# Designing a nanobody against the flagellar protein FliT

Our target was the flagellar protein FliT from Idiomarina baltica.

Target sequence: MKEALKQLQTLTQHFEQTVAAEDYAAAELALLQLEKHFTQLPDGWQNDDAIKTELLRVQETLTTYRQALQQAKDTAKDDISRLGKSKKGVKAYTK

Starting nanobody, numbered sequentially along the chain: EVQLVESGGGVVQPGGSLRLSCVASRIDVSLYINAWYRQTPGNQRDWLATIVFGGGTGYADSVKGRFTVSRDNAKNTVYLQMNSLRPEDTALYYCRDFLNDYWGQGTLVTVSS

Structure prediction before any mutation:
């Protein structure tokens, strides 16, 4: 449990740093590392308050990250709509 | 006020399969940790499976290899695919928003020959 918690704390801090730096390619990789570590948590992790606290930090950071990506997606959709007024059928950028 | 509604329970013979659904409202299932539990009369709720942000999954040893948790973000729904069912899988099955401690009402699964 102690080693799993230390690793989770390190991965969480890294994910937070990539989102704060707006390095979204790195943020995706950091999130994948967190997901892999989650599958390796020892039995009983569900009752560990320190583990739950770290997962709440991940959830908060993920919410920020997903909002930023949605705003970027909405901006691209608006720009494509303006460009498309004179040419129908230009396919939207979706990421 | 988050709502989680389970469905898909029923009666099945040993070796059979069922897929349970958990439809969420007022939460985005991709932003939350969703977990499945089951309960038999007189016992505590037992954790079975969890799906986390981005789709990572974890399973209890008792169901590993037989149960699969997944989600469909477009339908805001979490699923539990249950294969190779055994009489001891008979229980009331719940989905849960793990970090915020919201529970569904439960759906009954009966495995009987």
């Amino acid at each position: 449990m102690k080693e799993a918690l230390k690793q989770l704390q390190t991965l969480t801090q890294h994910f937070e740093q990539t989102v704060a730096a707006e390095d979204y390619a790195a943020a995706e990789l950091a999130l994948l590392q967190l997901e892999k570590h989650f599958t390796q948590l020892p039995d009983g992790w569900q009752n560990d308050d320190a583990i739950k606290t770290e997962l709440l930090r991940v959830q908060e950071t993920l919410t920020t990250y997903r909002q930023a990506l949605q705003q970027a997606k909405d901006t691209a959709k608006d720009d494509i709509s303006r460009l498309g007024k004179s040419k129908k059928g230009v396919k939207a950028y979706t990421k | 006020e988050v709502q989680l509604v389970e469905s898909g329970g029923g009666v099945v013979q040993p070796g059979g399969s069922l897929r349970l659904s958990c439809v969420a409202s007022r939460i985005d299932v991709s932003l939350y940790i969703n977990a499945w539990y089951r309960q038999t009369p007189g016992n505590q709720r037992d954790w079975l499976a969890t799906i986390v942000f981005g789709g990572g999954t974890g399973y209890a040893d008792s169901v590993k290899g037989r149960f699969t948790v997944s989600r469909d973000n477009a339908k805001n729904t979490v699923y539990l695919q249950m294969n190779s069912l055994r009489p001891e899988d008979t229980a009331l099955y719940y989905c849960r928003d793990f970090l915020n401690d919201y529970w569904g009402q439960g759906t009954l699964v009966t495995v009987s020959s």

Every structure and binding outcome here was estimated by computation, and none was measured.

## 1. Leu31Arg and Gly56Asp

The variant carrying Leu31Arg in CDR1 and Gly56Asp in CDR2 was predicted to bind less strongly than the starting nanobody, our first incumbent. Neither molecule could be placed reliably on FliT, so we had no contacts to explain the loss.

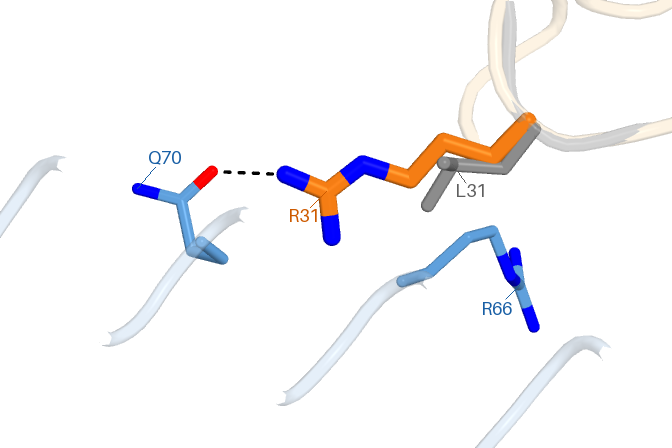
Leu31Arg near target Arg66 and Gln70, with the old binder overlaid on the new pose, the old side chain gray, the new one orange and target residues blue. Here and below, any dashes link polar atoms that lie close in one sampled model; the discussion ignores those that don't recur across predictions.

## 2. Asp28Val and Leu31Tyr

For Asp28Val with Leu31Tyr, the computed result was a loss relative to the incumbent. CDR1 gave up a negative charge and gained an aromatic ring, but the binding geometry stayed uncertain and offered no explanation.

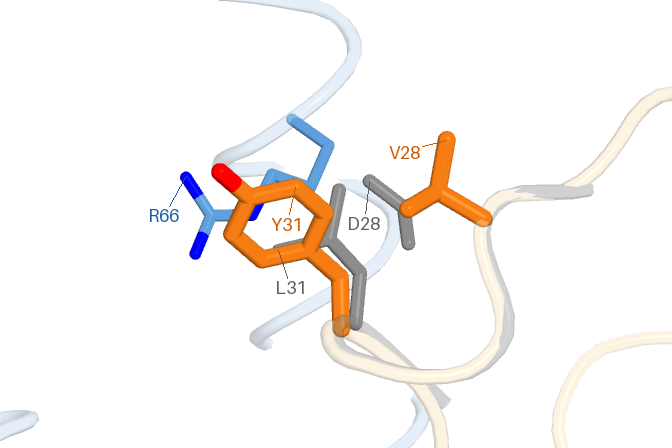
Asp28Val and Leu31Tyr near target Arg66, with the old binder overlaid on the new pose.

## 3. Tyr32Lys and Leu99Trp

Introducing Tyr32Lys in CDR1 and Leu99Trp in CDR3 lowered the predicted affinity. With no dependable pose, we could not tell whether the added charge, the added bulk or both were responsible.

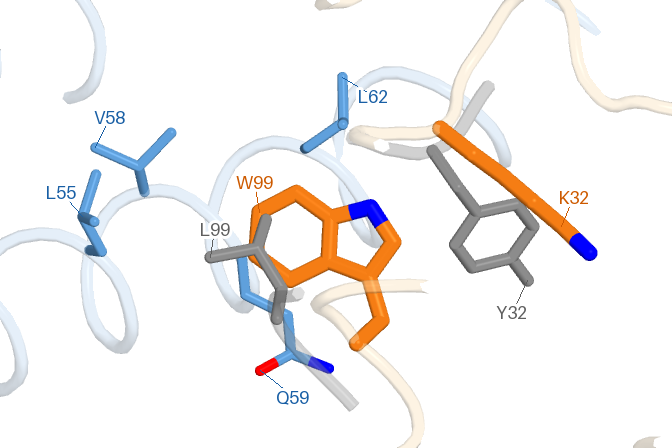
Tyr32Lys and Leu99Trp near target Leu55, Val58, Gln59 and Leu62, with the old binder overlaid on the new pose.

## 4. Ser30Glu

The Ser30Glu variant was expected to bind about as strongly as the incumbent. The CDR1 serine had no reliable contacts, whereas the glutamate formed a salt bridge with target Arg66. The charges matched, yet that brought no clear advantage, and we kept the starting sequence.

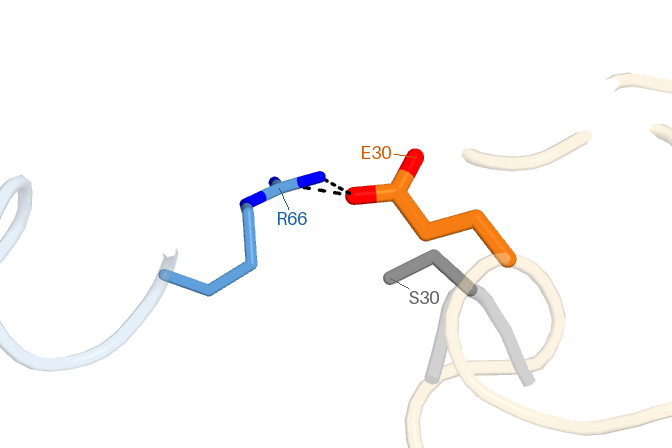
Ser30Glu beside target Arg66.

## 5. Thr50Ile and Phe98Lys

With Thr50Ile in CDR2 and Phe98Lys in CDR3, the prediction was a loss against the incumbent. One site became more hydrophobic while the other traded a ring for a charge. The model found no convincing placement, leaving the cause open.

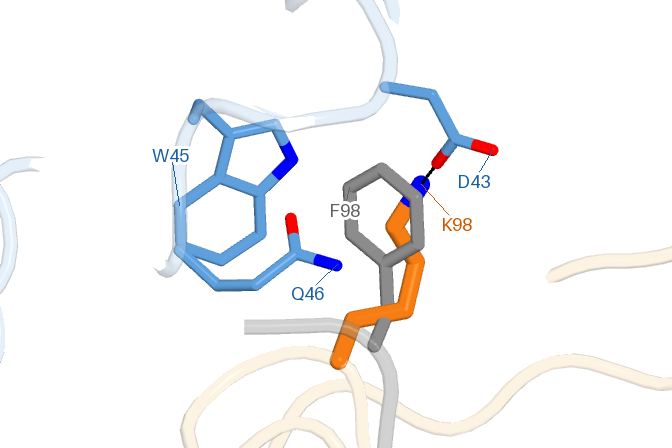
Phe98Lys near target Asp43, Trp45 and Gln46, with the old binder overlaid on the new pose.

## 6. Ser30Asp and Phe53Asn

Putting Ser30Asp into CDR1 and Phe53Asn into CDR2 reduced the computed affinity. Both replacements made the loops more polar, but again we had no trustworthy interface from which to read a reason.

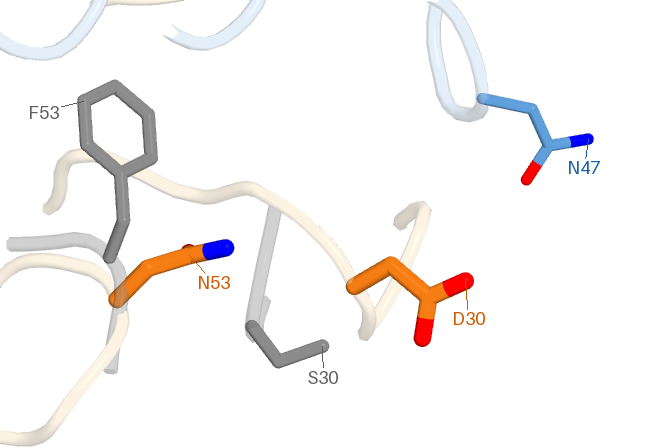
Ser30Asp and Phe53Asn, with target Asn47 drawn and the old binder overlaid on the new pose.

## 7. Leu31Phe and Thr50Val

The Leu31Phe and Thr50Val variant was predicted to bind about as well as the incumbent. Where the earlier contacts had been uncertain, binder Phe31 now lay against target Arg66, and binder Val50 against target Trp45. Both were reasonable places for nonpolar side chains, but the pair was not enough to displace the starting design.

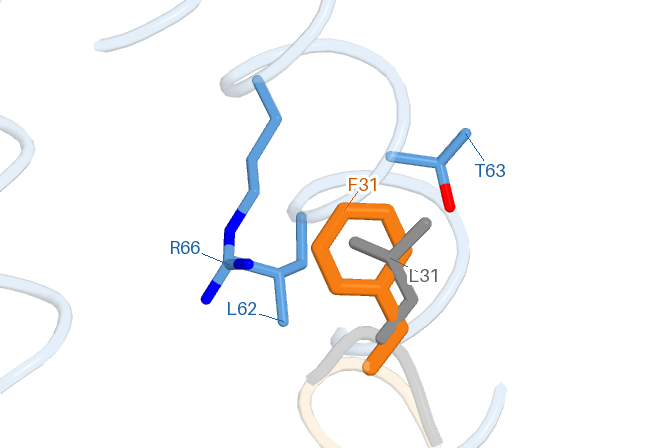
Leu31Phe beside target Leu62, Thr63 and Arg66.

## 8. Gly58Asn

For Gly58Asn in CDR2, the computed result was a large gain over the incumbent. We went from an unsettled complex to a defined one, in which the asparagine hydrogen-bonded to the backbone of target Phe38 and nestled against that residue and Trp45.

Why might so small a replacement matter? Glycine is flexible and has no side chain to offer. Asparagine has a short amide suited to pairing with exposed backbone, and it plausibly anchored the loop beside these aromatic residues. This design became the incumbent.

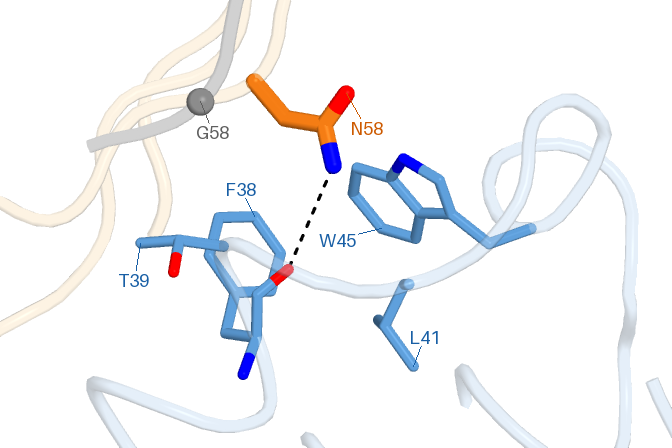
Gly58Asn among target Phe38, Thr39, Leu41 and Trp45.

## 9. Leu99Tyr

Introducing Leu99Tyr lowered the predicted affinity sharply. The CDR3 leucine had rested on target Lys52, Leu55, Leu56 and Gln59, and with tyrosine the complex no longer had a credible pose. One possible reading is that this largely greasy patch had no suitable place for the hydroxyl at the tip of the ring.

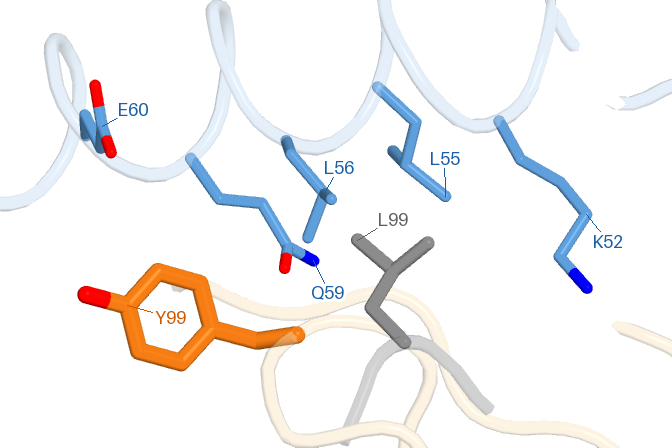
Leu99Tyr near target Lys52, Leu55, Leu56, Gln59 and Glu60.

## 10. Leu31Ile and Tyr32Phe

The variant with Leu31Ile and Tyr32Phe was expected to bind less strongly than the incumbent. Like the leucine, binder Ile31 touched target Leu62 and Arg66, but its backbone lost a hydrogen bond to target Gln59. Binder Phe32 leaned on that glutamine, which the tyrosine had only grazed. The extra packing may not have repaid the lost bond, though we could not separate the replacements.

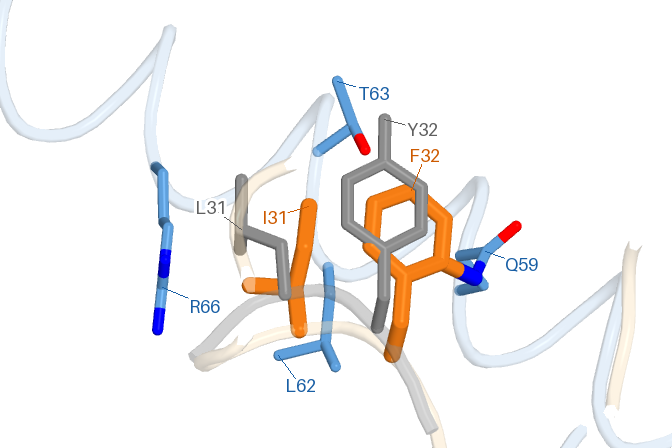
Leu31Ile and Tyr32Phe beside target Gln59, Leu62, Thr63 and Arg66.

## 11. Ser30Gln and Phe98Trp

For Ser30Gln with Phe98Trp, the modelled result was a loss relative to the incumbent. Locally, things looked attractive. Binder Gln30 kept the serine's hydrogen bond to target Arg66 and added packing there. Binder Trp98 retained the phenylalanine's contacts with target Trp45, Gln46 and Lys52, reached Leu55, and made hydrogen bonds involving Gln46 and Lys52.

But look at CDR2. Although binder Phe53 gained contact with target Phe38, binder Thr50 lost it, and binder Asn58 no longer packed against either Phe38 or Trp45. The larger side chains may have shifted the nanobody off its anchor.

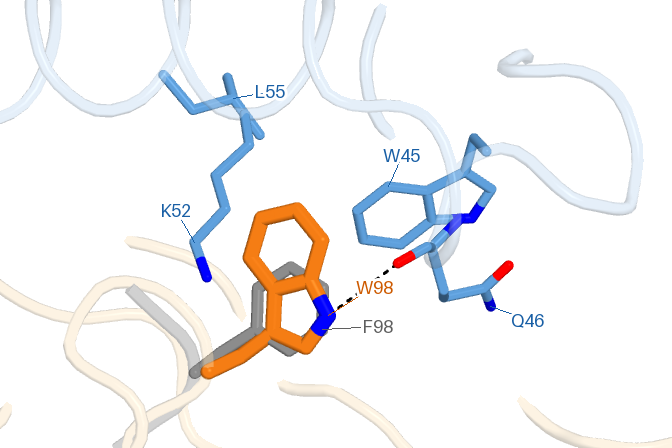
Phe98Trp among target Trp45, Gln46, Lys52 and Leu55.

## 12. Phe53Trp and Gly54Arg

Introducing Phe53Trp and Gly54Arg into CDR2 raised the predicted affinity. The phenylalanine had touched target Val58, Gln59 and Leu62. The tryptophan left Gln59 and spread across target Leu31, Leu34, Glu35, Leu55, Val58 and Leu62, a mostly hydrophobic surface.

The arginine preserved the glycine's backbone hydrogen bond to target Glu35, lay along target Leu31 and Glu35, and formed a salt bridge with target Glu28. A long, positively charged side chain made sense on this acidic stretch of helix. Binder Val52 also came to touch Glu35. Either replacement could have supplied the gain, and both passed into the new incumbent.

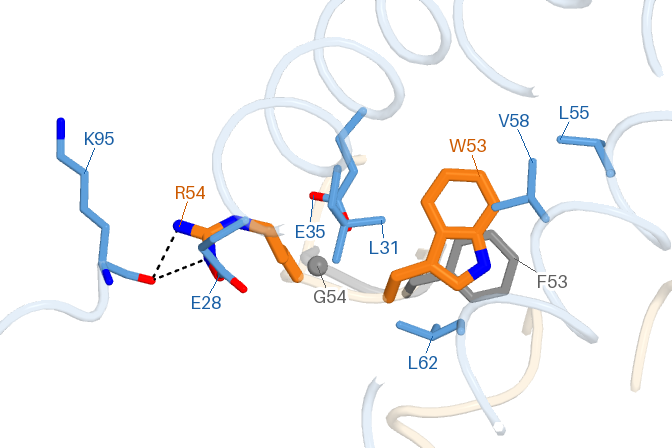
Phe53Trp and Gly54Arg with target Glu28, Leu31, Glu35, Leu55, Val58 and Leu62.

## 13. Leu31Val

The Leu31Val variant was predicted to bind about as strongly as the incumbent. The shorter side chain kept target Leu62 but fell short of Arg66. Meanwhile, binder Tyr32 settled against target Gln59, and the backbone of binder Gly55 bonded to target Glu35. These changes may have balanced out, and the leucine stayed.

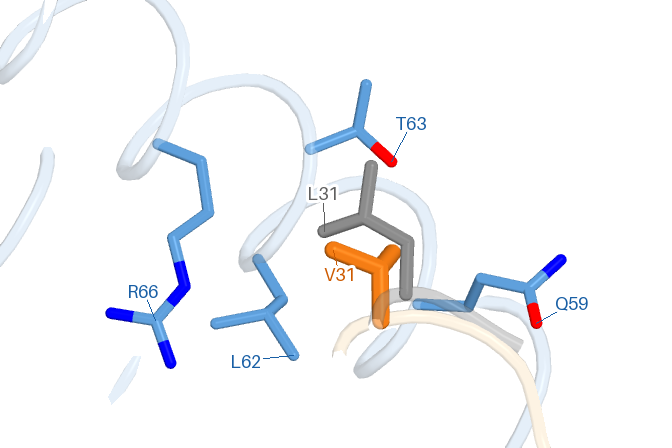
Leu31Val near target Gln59, Leu62, Thr63 and Arg66.

## 14. Ser30Val

For Ser30Val, the computed result was parity with the incumbent. The serine had just brushed target Leu62. The valine instead touched target Arg66, which also gained a salt bridge with binder Asp28. As with glutamate earlier, a new contact from position 30 earned no clear benefit, so we retained serine.

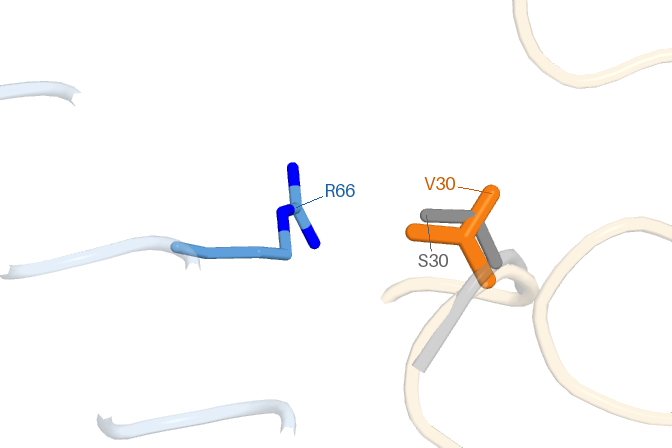
Ser30Val beside target Arg66.

## 15. Gly56Arg and Asn58Gly

Introducing Gly56Arg together with Asn58Gly lowered the expected affinity. Binder Arg56 exchanged the glycine's backbone bond to target Glu35 for packing along Glu35, Lys36 and Thr39, plus a hydrogen bond to Thr39. At binder position 58, the bonds to the backbone of target Phe38 and Leu41 disappeared, as did the packing on Phe38 and Trp45, leaving only a faint touch on Thr39.

Binder Thr50 also let go of Trp45, although binder Ile33 reached Phe38, and the backbones of binder Trp53 and Gly55 bonded to Glu35. Given design 8, losing the asparagine was the likelier cause, but the arginine was never tested alone.

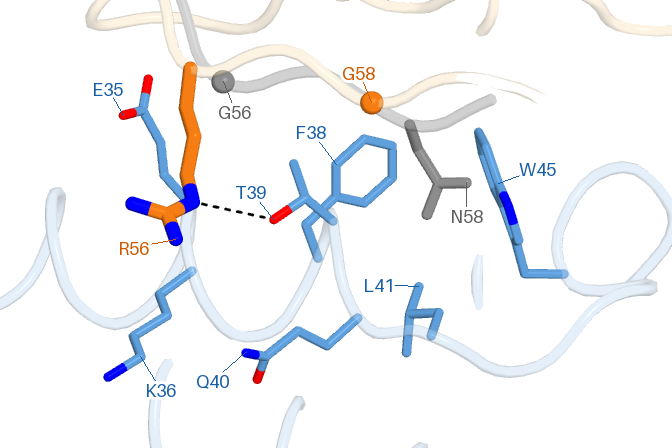
Gly56Arg and Asn58Gly near target Glu35, Lys36, Phe38, Thr39, Leu41 and Trp45.

## 16. Val52Leu

The Val52Leu variant was predicted to bind more strongly than the incumbent. Both CDR2 side chains contacted target Glu35 and Phe38, so the visible differences lay elsewhere. Binder Trp53 gave up packing on target Leu34 and Glu35, but gained a backbone hydrogen bond to Glu35 and both touched and hydrogen-bonded to target Gln59. A close approach between like charges, binder Arg96 and target Lys52, also vanished.

We could infer that the longer leucine seated the loop more comfortably. It was carried forward in the new incumbent.

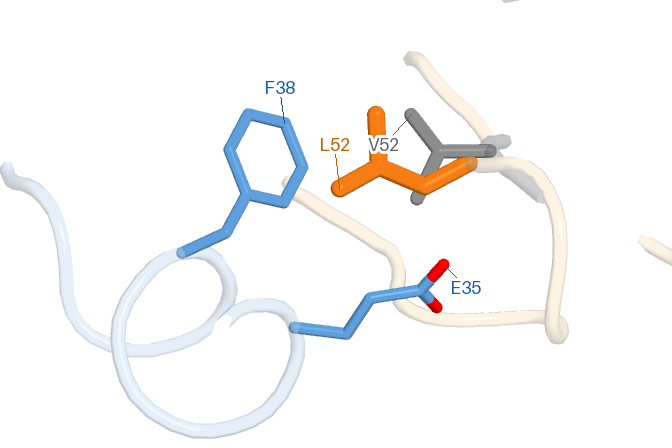
Val52Leu against target Glu35 and Phe38.

## 17. Leu52Pro and Thr57Ser

For Leu52Pro with Thr57Ser, the prediction was a large loss relative to the incumbent. The proline kept target Phe38 but lost Glu35, while the serine only skimmed target Thr39, where the threonine had skimmed Phe38 as well. Binder Trp53 parted from target Gln59, and binder Gly55 lost its backbone bond to Glu35.

New packing by binder Ile33 on Phe38 and Trp53 on Glu35 evidently did not compensate. Proline restricts the backbone and may have distorted CDR2, though the serine could have contributed.

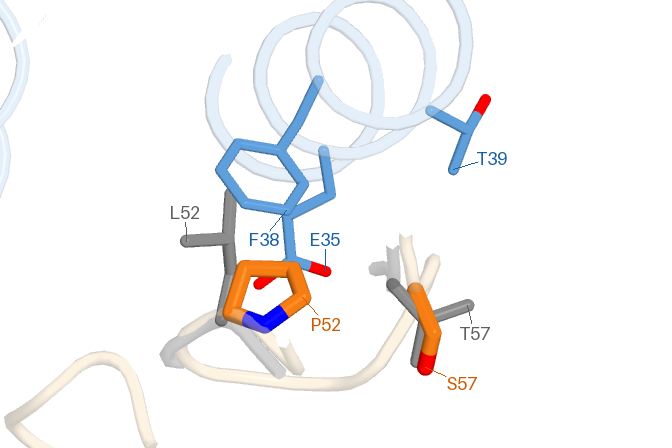
Leu52Pro and Thr57Ser near target Glu35, Phe38 and Thr39.

## 18. Trp53Gln and Leu99Phe

Introducing Trp53Gln and Leu99Phe raised the computed affinity. The glutamine kept the backbone bond to target Glu35 and the contact with Leu62, but surrendered the tryptophan's contacts with target Leu31, Leu55, Val58 and Gln59. Binder Phe99 covered the same target residues as the leucine, namely Lys52, Leu55 and Leu56, and binder Tyr32 now rested on target Gln59 and Thr63.

Perhaps phenylalanine filled that patch better without tyrosine's hydroxyl, or the slimmer glutamine let CDR1 approach. The contacts did not settle which, and both replacements were kept.

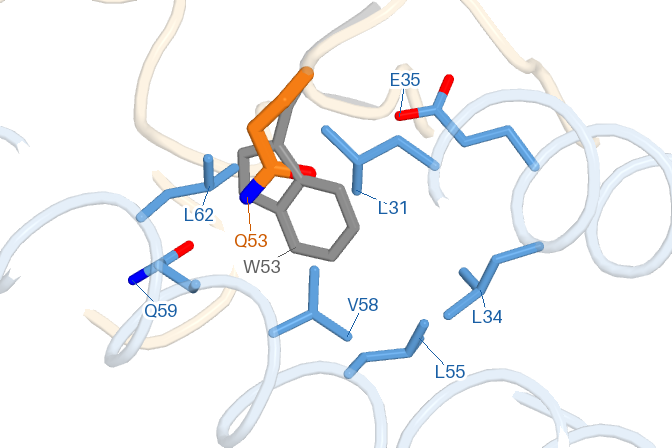
Trp53Gln with target Leu31, Leu34, Glu35, Leu55, Val58, Gln59 and Leu62.

## What the predictions favored for FliT

That last design was the best overall. It carried Val52Leu, Phe53Gln, Gly54Arg, Gly58Asn and Leu99Phe relative to the start, had a confidently modelled interface, and was predicted to bind far more strongly.

Final sequence: EVQLVESGGGVVQPGGSLRLSCVASRIDVSLYINAWYRQTPGNQRDWLATILQRGGTNYADSVKGRFTVSRDNAKNTVYLQMNSLRPEDTALYYCRDFFNDYWGQGTLVTVSS

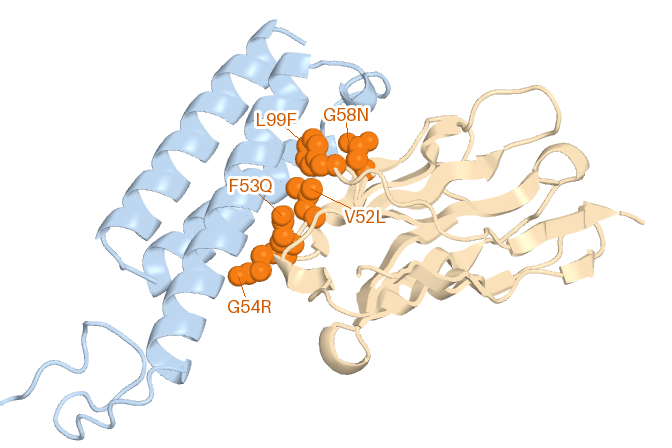
The final complex, with the target pale blue, the binder pale orange and side chains that differ from the start as orange spheres.

So what did this target want? Above all, the predictions favored a short amide at binder position 58, where asparagine bonded to the backbone of target Phe38 and Leu41 and to Trp45. Binder Trp47, Thr50 and Phe98 also packed around that tryptophan, and leucine was preferred to valine at binder position 52, against target Glu35 and Phe38.

The models also favored a CDR2 whose backbone, from position 53 to 56, could bond to target Glu35, with arginine at 54 reaching target Glu28. Position 53 did not require a large aromatic. At binder position 99, they favored a nonpolar leucine or phenylalanine over target Leu55 and Leu56. In CDR1, binder Asp28 and Leu31 met target Arg66, while Tyr32 and Ile33 met target Gln59, but no replacement in that loop produced a predicted gain.

The predictions argued against tyrosine at binder position 99 and, with less certainty because they came in pairs, against proline at 52, tryptophan at 98 and a return to glycine at 58. They favored keeping CDR2 seated on target Glu35, Phe38 and Trp45 over collecting extra contacts elsewhere.